A site that sets exposed hydrophobic side chains between acidic and basic patches poses a double problem: a binder must cover the nonpolar surface while accommodating opposite charges on either side. The Hpt protein from Desulfovibrionaceae presents such a site, approached here by a 72-residue minibinder.

Target sequence: MDSELIKIVEKHLLDKVGLPSEKLVDFLKETSIHLKGLMDALDEGIDEGQFEVVVSSAHTLKGSLVNLGLDELSKIAGNIETAAFSTSPLYLSCYFMRLRKMLISLLDYADKK

Starting binder: MSEEEDDSGGYTPRILRRFFRRIRHAIEARSMTREEIEFALDVLRLLDLRNPEYREEKREYIRILERIERER

Predicted structure:
């Protein structure tokens, strides 16, 4: 799963986005930092009941994941965005935990170098 | 990394404690729907935790939620 995720993103960036191969590591490091910030904001928003933060973080995360070629993961972020005002914090937390497990290799990328 | 030791599966202690607290609160408030119980169980079973204390806490919540599910 984890090494597969990075390979999927790298292939998307090279083939669809046209990123030069020598830029991959720096781009993935910057992406890792950005996504980690969004995931942290999402976690805090759910925990504090800050529904506007949940919506905005989930919305941005959804778009970022599409841009990385991660459509299935983007759907999970979309579920959080859509349900932020209409479902329980526990249900939102369950979506968040699932999403984080699937993204972990990308979220940790900057720390691993 | 003080007590923010990475656990297996990449969950920090802060994230795990928040999730477990959310489950405990819902149990105590008797506020979980069938769908919430099923989803929480699915997520709990998905967690691959290295820290023995978190593994035991995970198992405890699974037992509690399974009992609630049966009593419904």

Target residues L90, Y91, C94 and M97 form the nonpolar stretch, flanked by acidic D43, E44 and D47 and basic R98, R100 and K101. All structures and changes in binding are computed, and none is confirmed by measurement. Each trial makes replacements in the reference, the best binder so far, which is initially the starting design.

## Trial 1: Four charged residues

The replacements are D6L, R18V, R21M and D42G. Binder R18 forms salt bridges with target D43, E44 and D47, R21 with target D47, and D42 with target R98; D6 has no stable partner. According to the model, the set likely diminishes binding. All these bridges disappear, a plausible cause that cannot be assigned to one position.

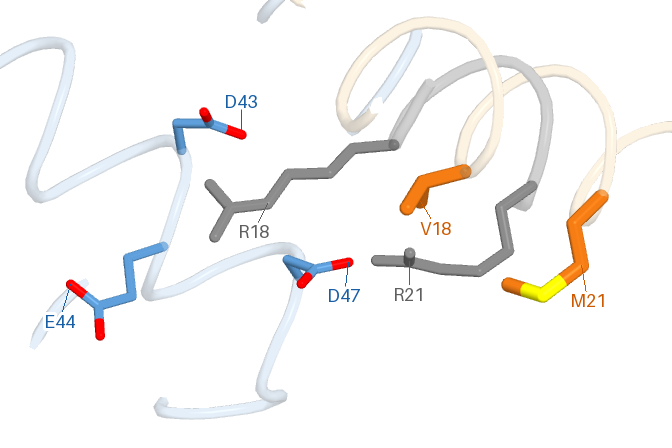
R18V and R21M, with old side chains in gray and new in orange, beside target D43, E44 and D47 in blue. The close-ups each come from a single predicted structure, whose polar contacts are dashed; the text counts only contacts that most of the models share.

## Trial 2: A loop tyrosine

Y11D replaces a ring that lies against target M97, R100 and K101 and hydrogen-bonds to the M97 backbone. With it in place, the target is predicted to be engaged better than by the reference. The aspartate pairs with target R100, suggesting that complementary charge is worth more here than aromatic packing. Y11D is carried forward.

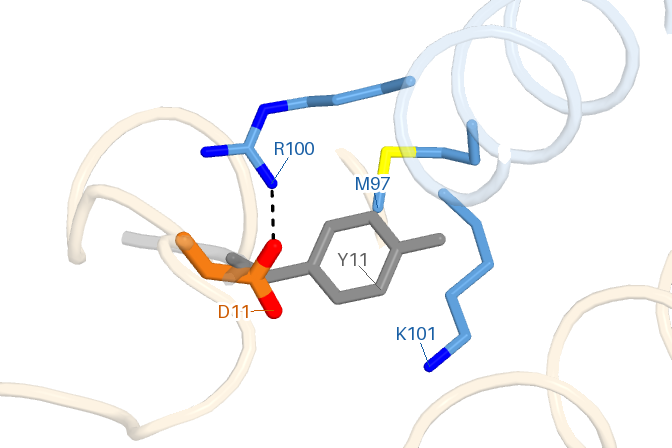
Y11D with target M97, R100 and K101.

## Trial 3: A leucine isomer

L47I alters a loop residue resting on target M97. Predicted affinity is essentially unchanged, and the reference stands. Isoleucine only grazes the methionine, so close packing here seems to matter little.

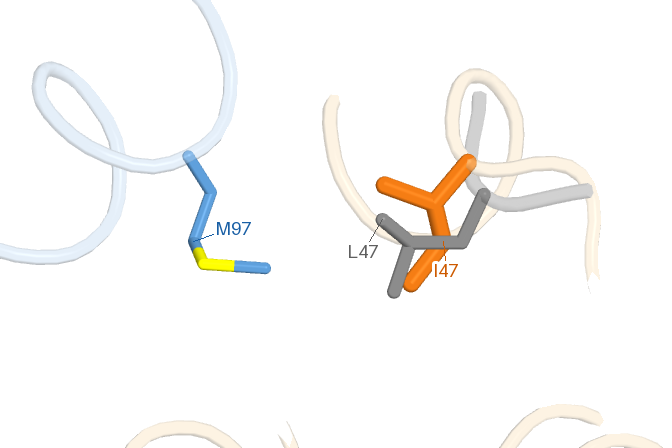
L47I with target M97.

## Trial 4: Loop and both helices

G9Q, L16V, R22T and F39I come together. Binder R22 pairs with target D47 and contacts P89, L90 and S93; F39 covers target Y91, C94, Y95 and R98; G9 and L16 make glancing contacts. The model indicates that these likely have no net effect on binding, and they are not kept. T22 loses the salt bridge and I39 loses target R98, but binder R14 and R18 gain bonds to the acidic patch, which may compensate.

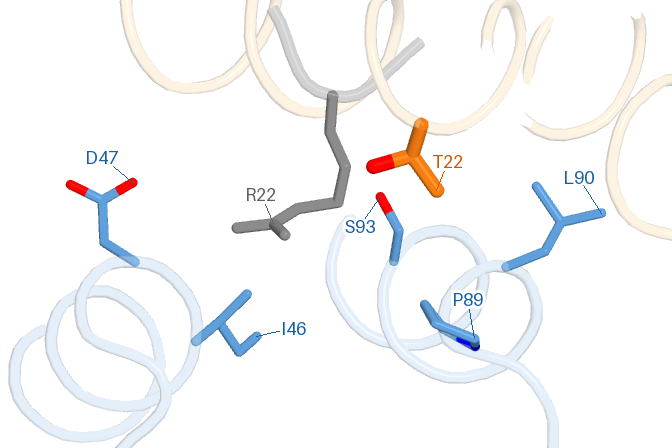
R22T with target I46, D47, P89, L90 and S93.

## Trial 5: Acid to amide

D42N neutralizes a second-helix residue that, in this reference, only brushes target R98. The variant is expected to engage the target about as well as the reference. Asparagine hydrogen-bonds to that arginine without evident benefit and is not adopted.

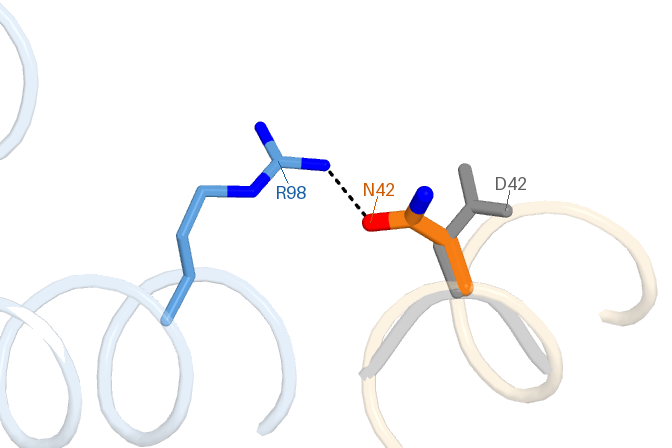
D42N with target R98.

## Trial 6: Over the nonpolar stretch

The replacements are F19S, R22M, A26I and E35M. Binder F19 covers target S93, C94 and M97, R22 pairs with target D47, and A26 and E35 skim target L90 and Y91, respectively. Computed affinity is greatly reduced. Although I26 rests on target L90, serine leaves the central surface largely uncovered and M22 cannot form a salt bridge; both losses may contribute.

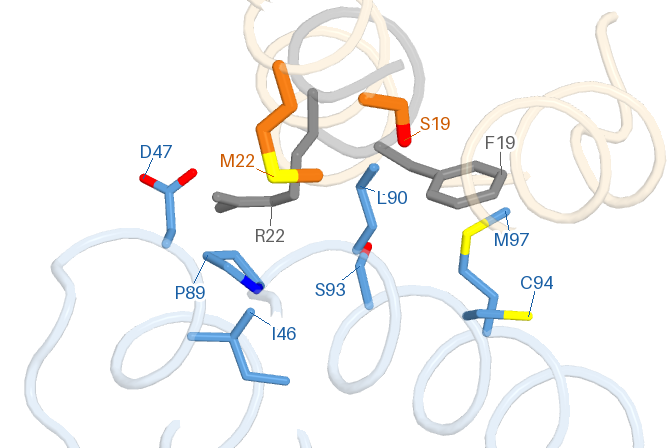
R22M and F19S with target residues including D47, L90, C94 and M97.

## Trial 7: Proline at position 21

R21P replaces a first-helix arginine paired with target D47. From the model, it likely diminishes binding severely. Proline makes no lasting target contact and, lacking an amide hydrogen, probably disturbs the helix as well.

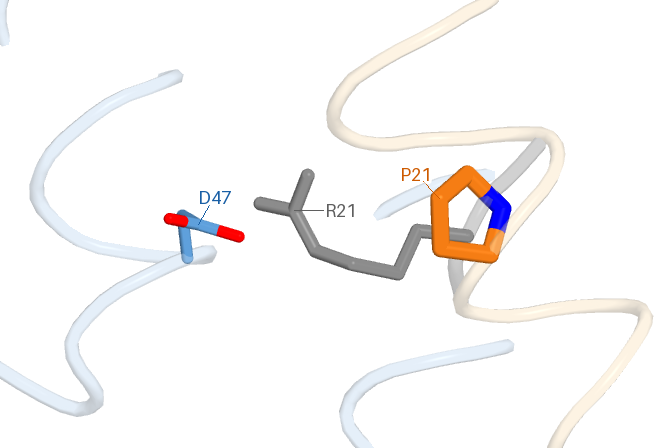
R21P with target D47.

## Trial 8: Four hydrophobic residues

I15V, I23V, F39M and L46D are combined. Binder I15 contacts target F96, M97 and R100, and I23 grazes target L90; F39 lies over target Y91, C94, Y95 and R98, and L46 against target R98 and K101. With these in place, modelled engagement is better than the reference's, and all four are carried forward.

D46 forms a salt bridge with target K101, while V15 and M39 keep most of the earlier packing. Binder R22 also reaches target D43. The new charge pairs are a plausible explanation, though no replacement is isolated.

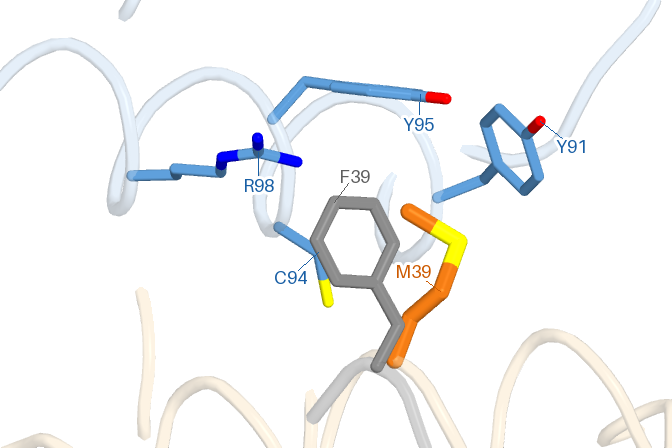
F39M with target Y91, C94, Y95 and R98.

## Trial 9: Three rings and a leucine

The replacements are V15Y, R18H, A40Y and V43L. Binder V15 touches target M97 and R100, R18 pairs with target D43, A40 grazes target C94, and V43 rests on target C94 and M97. Predicted affinity falls sharply. Both tyrosines add packing and hydrogen bonds, and L43 keeps the same partners, but H18 trades a salt bridge for hydrogen bonds and binder D11 loses target R100. The added bulk may disrupt charge pairing.

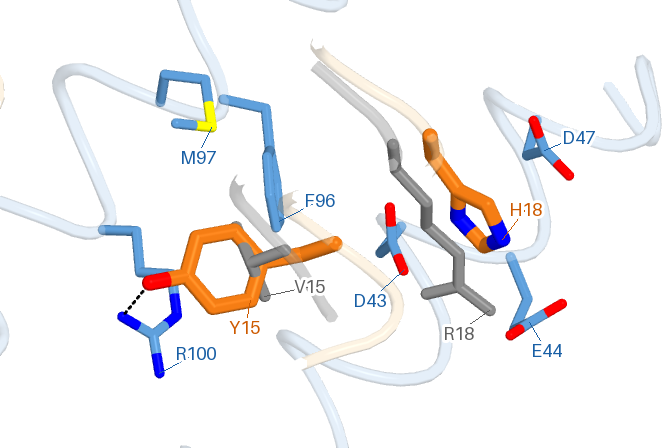
V15Y and R18H with target residues including D43, D47, F96 and R100.

## Trial 10: Glutamate at position 26

A26E lengthens a first-helix residue just within reach of target L90. The model suggests no appreciable effect on binding, so the reference stays. Glutamate lies against that leucine, while binder F19 gains packing and R22 loses target D43, shifts that may cancel.

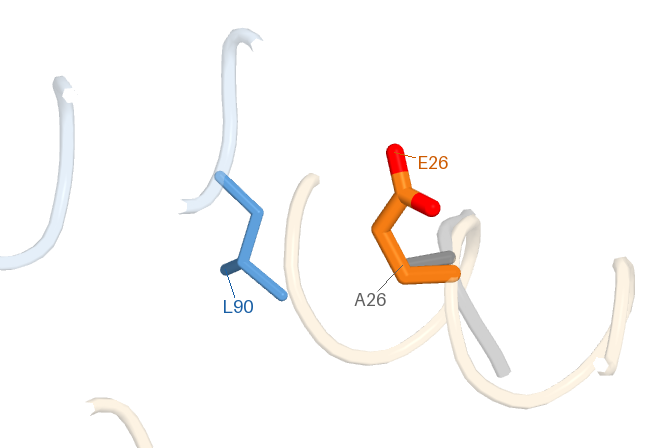
A26E with target L90.

## Trial 11: Facing the acidic patch

D6E, R18E, R22L and M39Y come together. Binder R18 pairs with target D43, R22 with target D43 and D47, and M39 contacts target Y91, C94 and Y95; D6 is free. The target is predicted to be engaged far worse than by the reference. E18 puts negative charge beside target D43 and D47, and L22 abandons both. These changes probably outweigh the hydrogen bond from Y39 to target Y95.

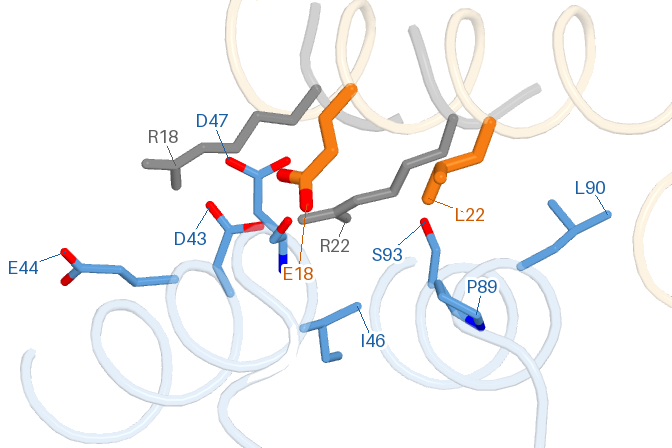
R22L and R18E with target residues including D43, D47, P89 and L90.

## Trial 12: Asparagine at position 22

R22N alone replaces the arginine that bridges target D43 and D47 and contacts I46 and S93. Computed affinity is much reduced. Asparagine hydrogen-bonds to target S93 and the P89 backbone but misses the acids, and binder R21 also loses target D47. Given that threonine is tolerated in trial 4, dependence on arginine probably varies with the replacement and its surroundings.

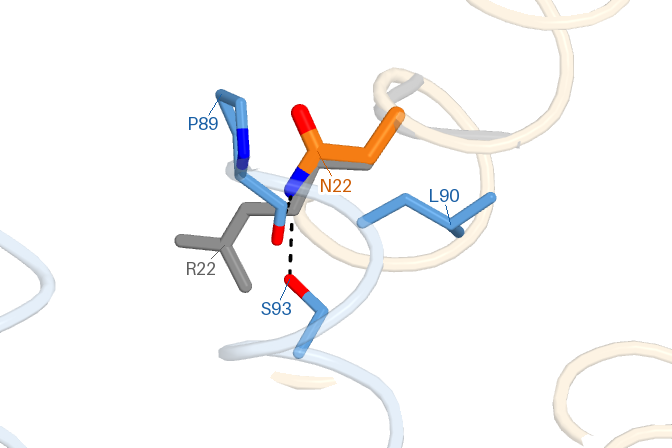
R22N, with the old binder overlaid on the new pose, beside target P89, L90 and S93.

## Trial 13: Around target Y91

The replacements are G9K, R22F, E35D and E36L. Binder G9 is unengaged and R22 holds the target's acids; E35 and E36 flank target Y91, hydrogen-bonding to it and to target S88, respectively. By the model's account, binding likely diminishes. F22 and L36 find nonpolar contacts, but the former polar bonds at these positions vanish, D35 scarcely reaches the target, and binder D11 loses target R100. New salt bridges from binder R14 apparently fail to compensate.

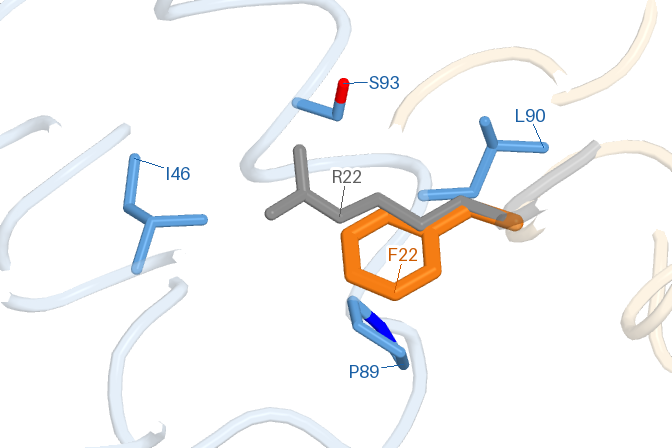
R22F, with the old binder overlaid on the new pose, beside target I46, P89, L90 and S93.

## Trial 14: Redistributing charge

D11A, R21E, V23F and E36R change residues that meet target R100, D47, L90 and S88, respectively. With them in place, predicted engagement is far worse than the reference's. The binder cannot be placed reliably, so its new contacts are unknown. Lost salt bridges and repulsion between E21 and target D47 are possible causes.

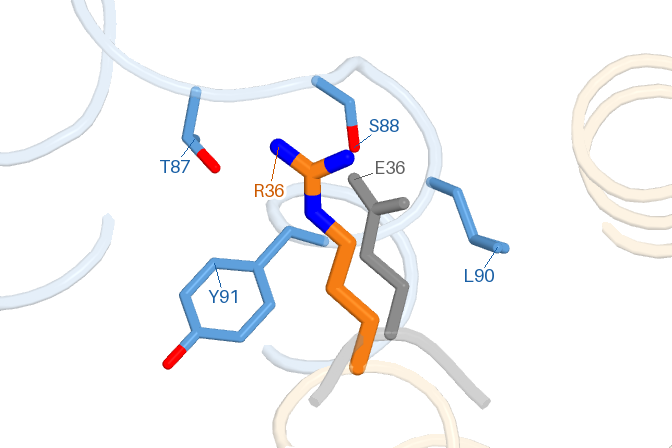
E36R with target T87, S88, L90 and Y91.

## Trial 15: The amino terminus

M1N changes a residue with no persistent target contact. Expected affinity is about the same, and the reference is retained. Asparagine is equally unengaged, consistent with a position outside the interface.

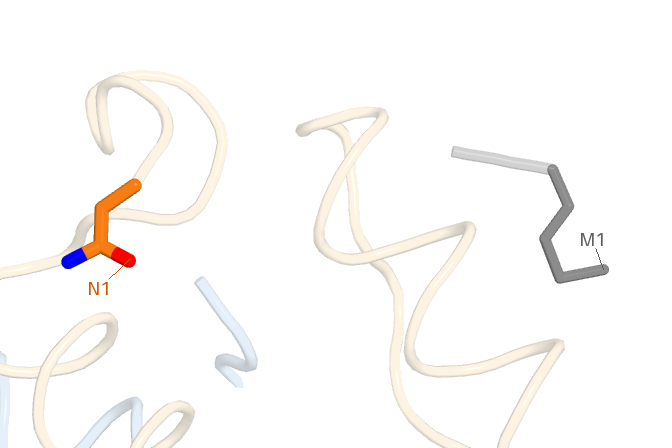
M1N, with the old binder overlaid on the new pose and no target residue near enough to draw.

## Trial 16: Loops and position 22

E4W, G10Y, R22A and L47K are combined. Binder E4 and L47 brush target D2 and M97, respectively, G10 is free, and R22 bridges target D43 and D47. The model points to a large loss of binding. The binder shifts, and Y10 settles against target M97, R100 and K101, but the salt bridges from binder positions 11 and 22 are lost, probably costing more than the ring returns.

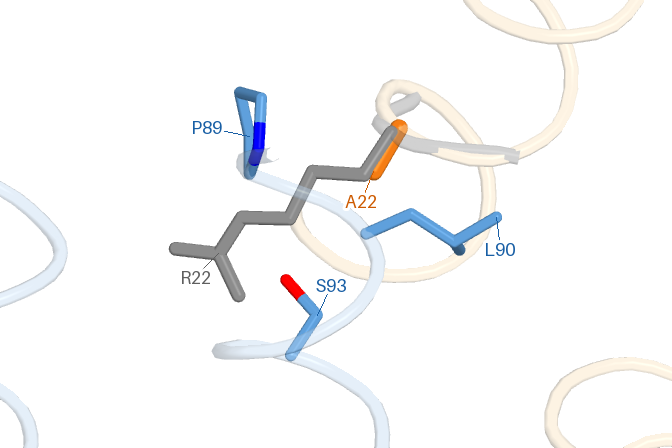
R22A, with the old binder overlaid on the new pose, beside target P89, L90 and S93.

## Trial 17: Mainly the second helix

The replacements are A26M, E35F, V43Q and D46R. Binder A26 skims target L90, E35 bonds to target Y91, V43 rests on target C94 and M97, and D46 pairs with target K101. Predicted affinity drops steeply. M26 gains packing, but F35 loses contact, Q43 brings an amide onto nonpolar surface, and R46 approaches target R98. Mismatched polarity and charge are likely contributors.

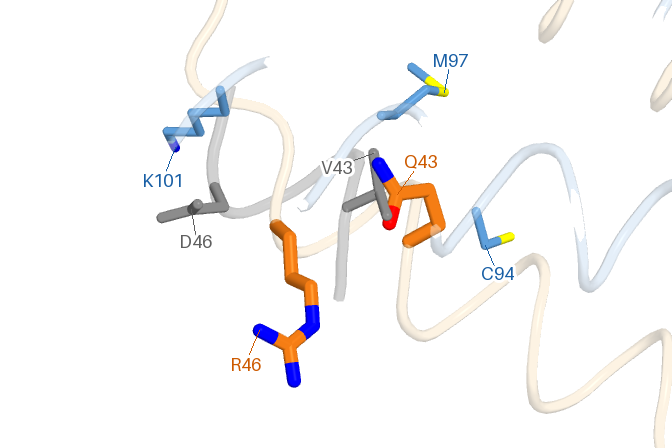
V43Q and D46R with target C94, M97 and K101.

## The resulting design

The best design overall comes from trial 8 and carries Y11D, I15V, I23V, F39M and L46D. It is predicted to bind better than the start, with a confidently modelled interface.

Final binder: MSEEEDDSGGDTPRVLRRFFRRVRHAIEARSMTREEIEMALDVLRDLDLRNPEYREEKREYIRILERIERER

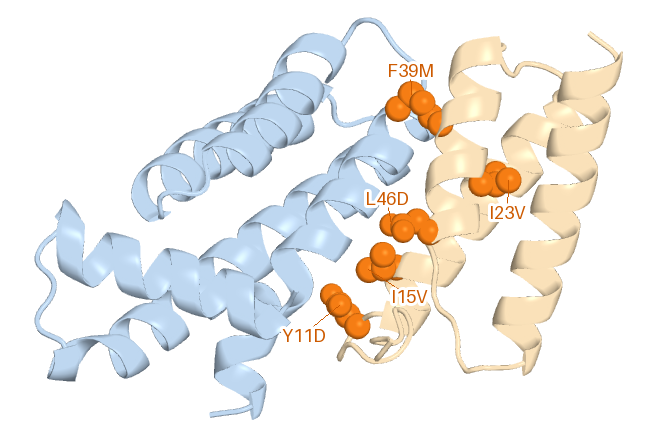
The final complex, with the target pale blue, the binder pale orange and side chains that differ from the start as orange spheres.

The predictions favor a nonpolar center with complementary charge on both sides. Binder arginines at 18, 21 and 22 meet target D43 and D47, with single replacements supporting the importance of 21 and 22. Aspartates at binder 11 and 46 meet target R100 and K101, though only the first is tested alone. Between them, hydrophobic V15, F19, M32, M39 and V43 cover target L90, Y91, C94, Y95 and M97, while binder E35 and E36 hydrogen-bond to target Y91 and S88.

The predictions disfavor proline in the first helix and, usually, removal of R22. Combined replacements also argue against like charges facing either patch, polar side chains at binder 19 or 43, and added bulk that comes at the expense of salt bridges.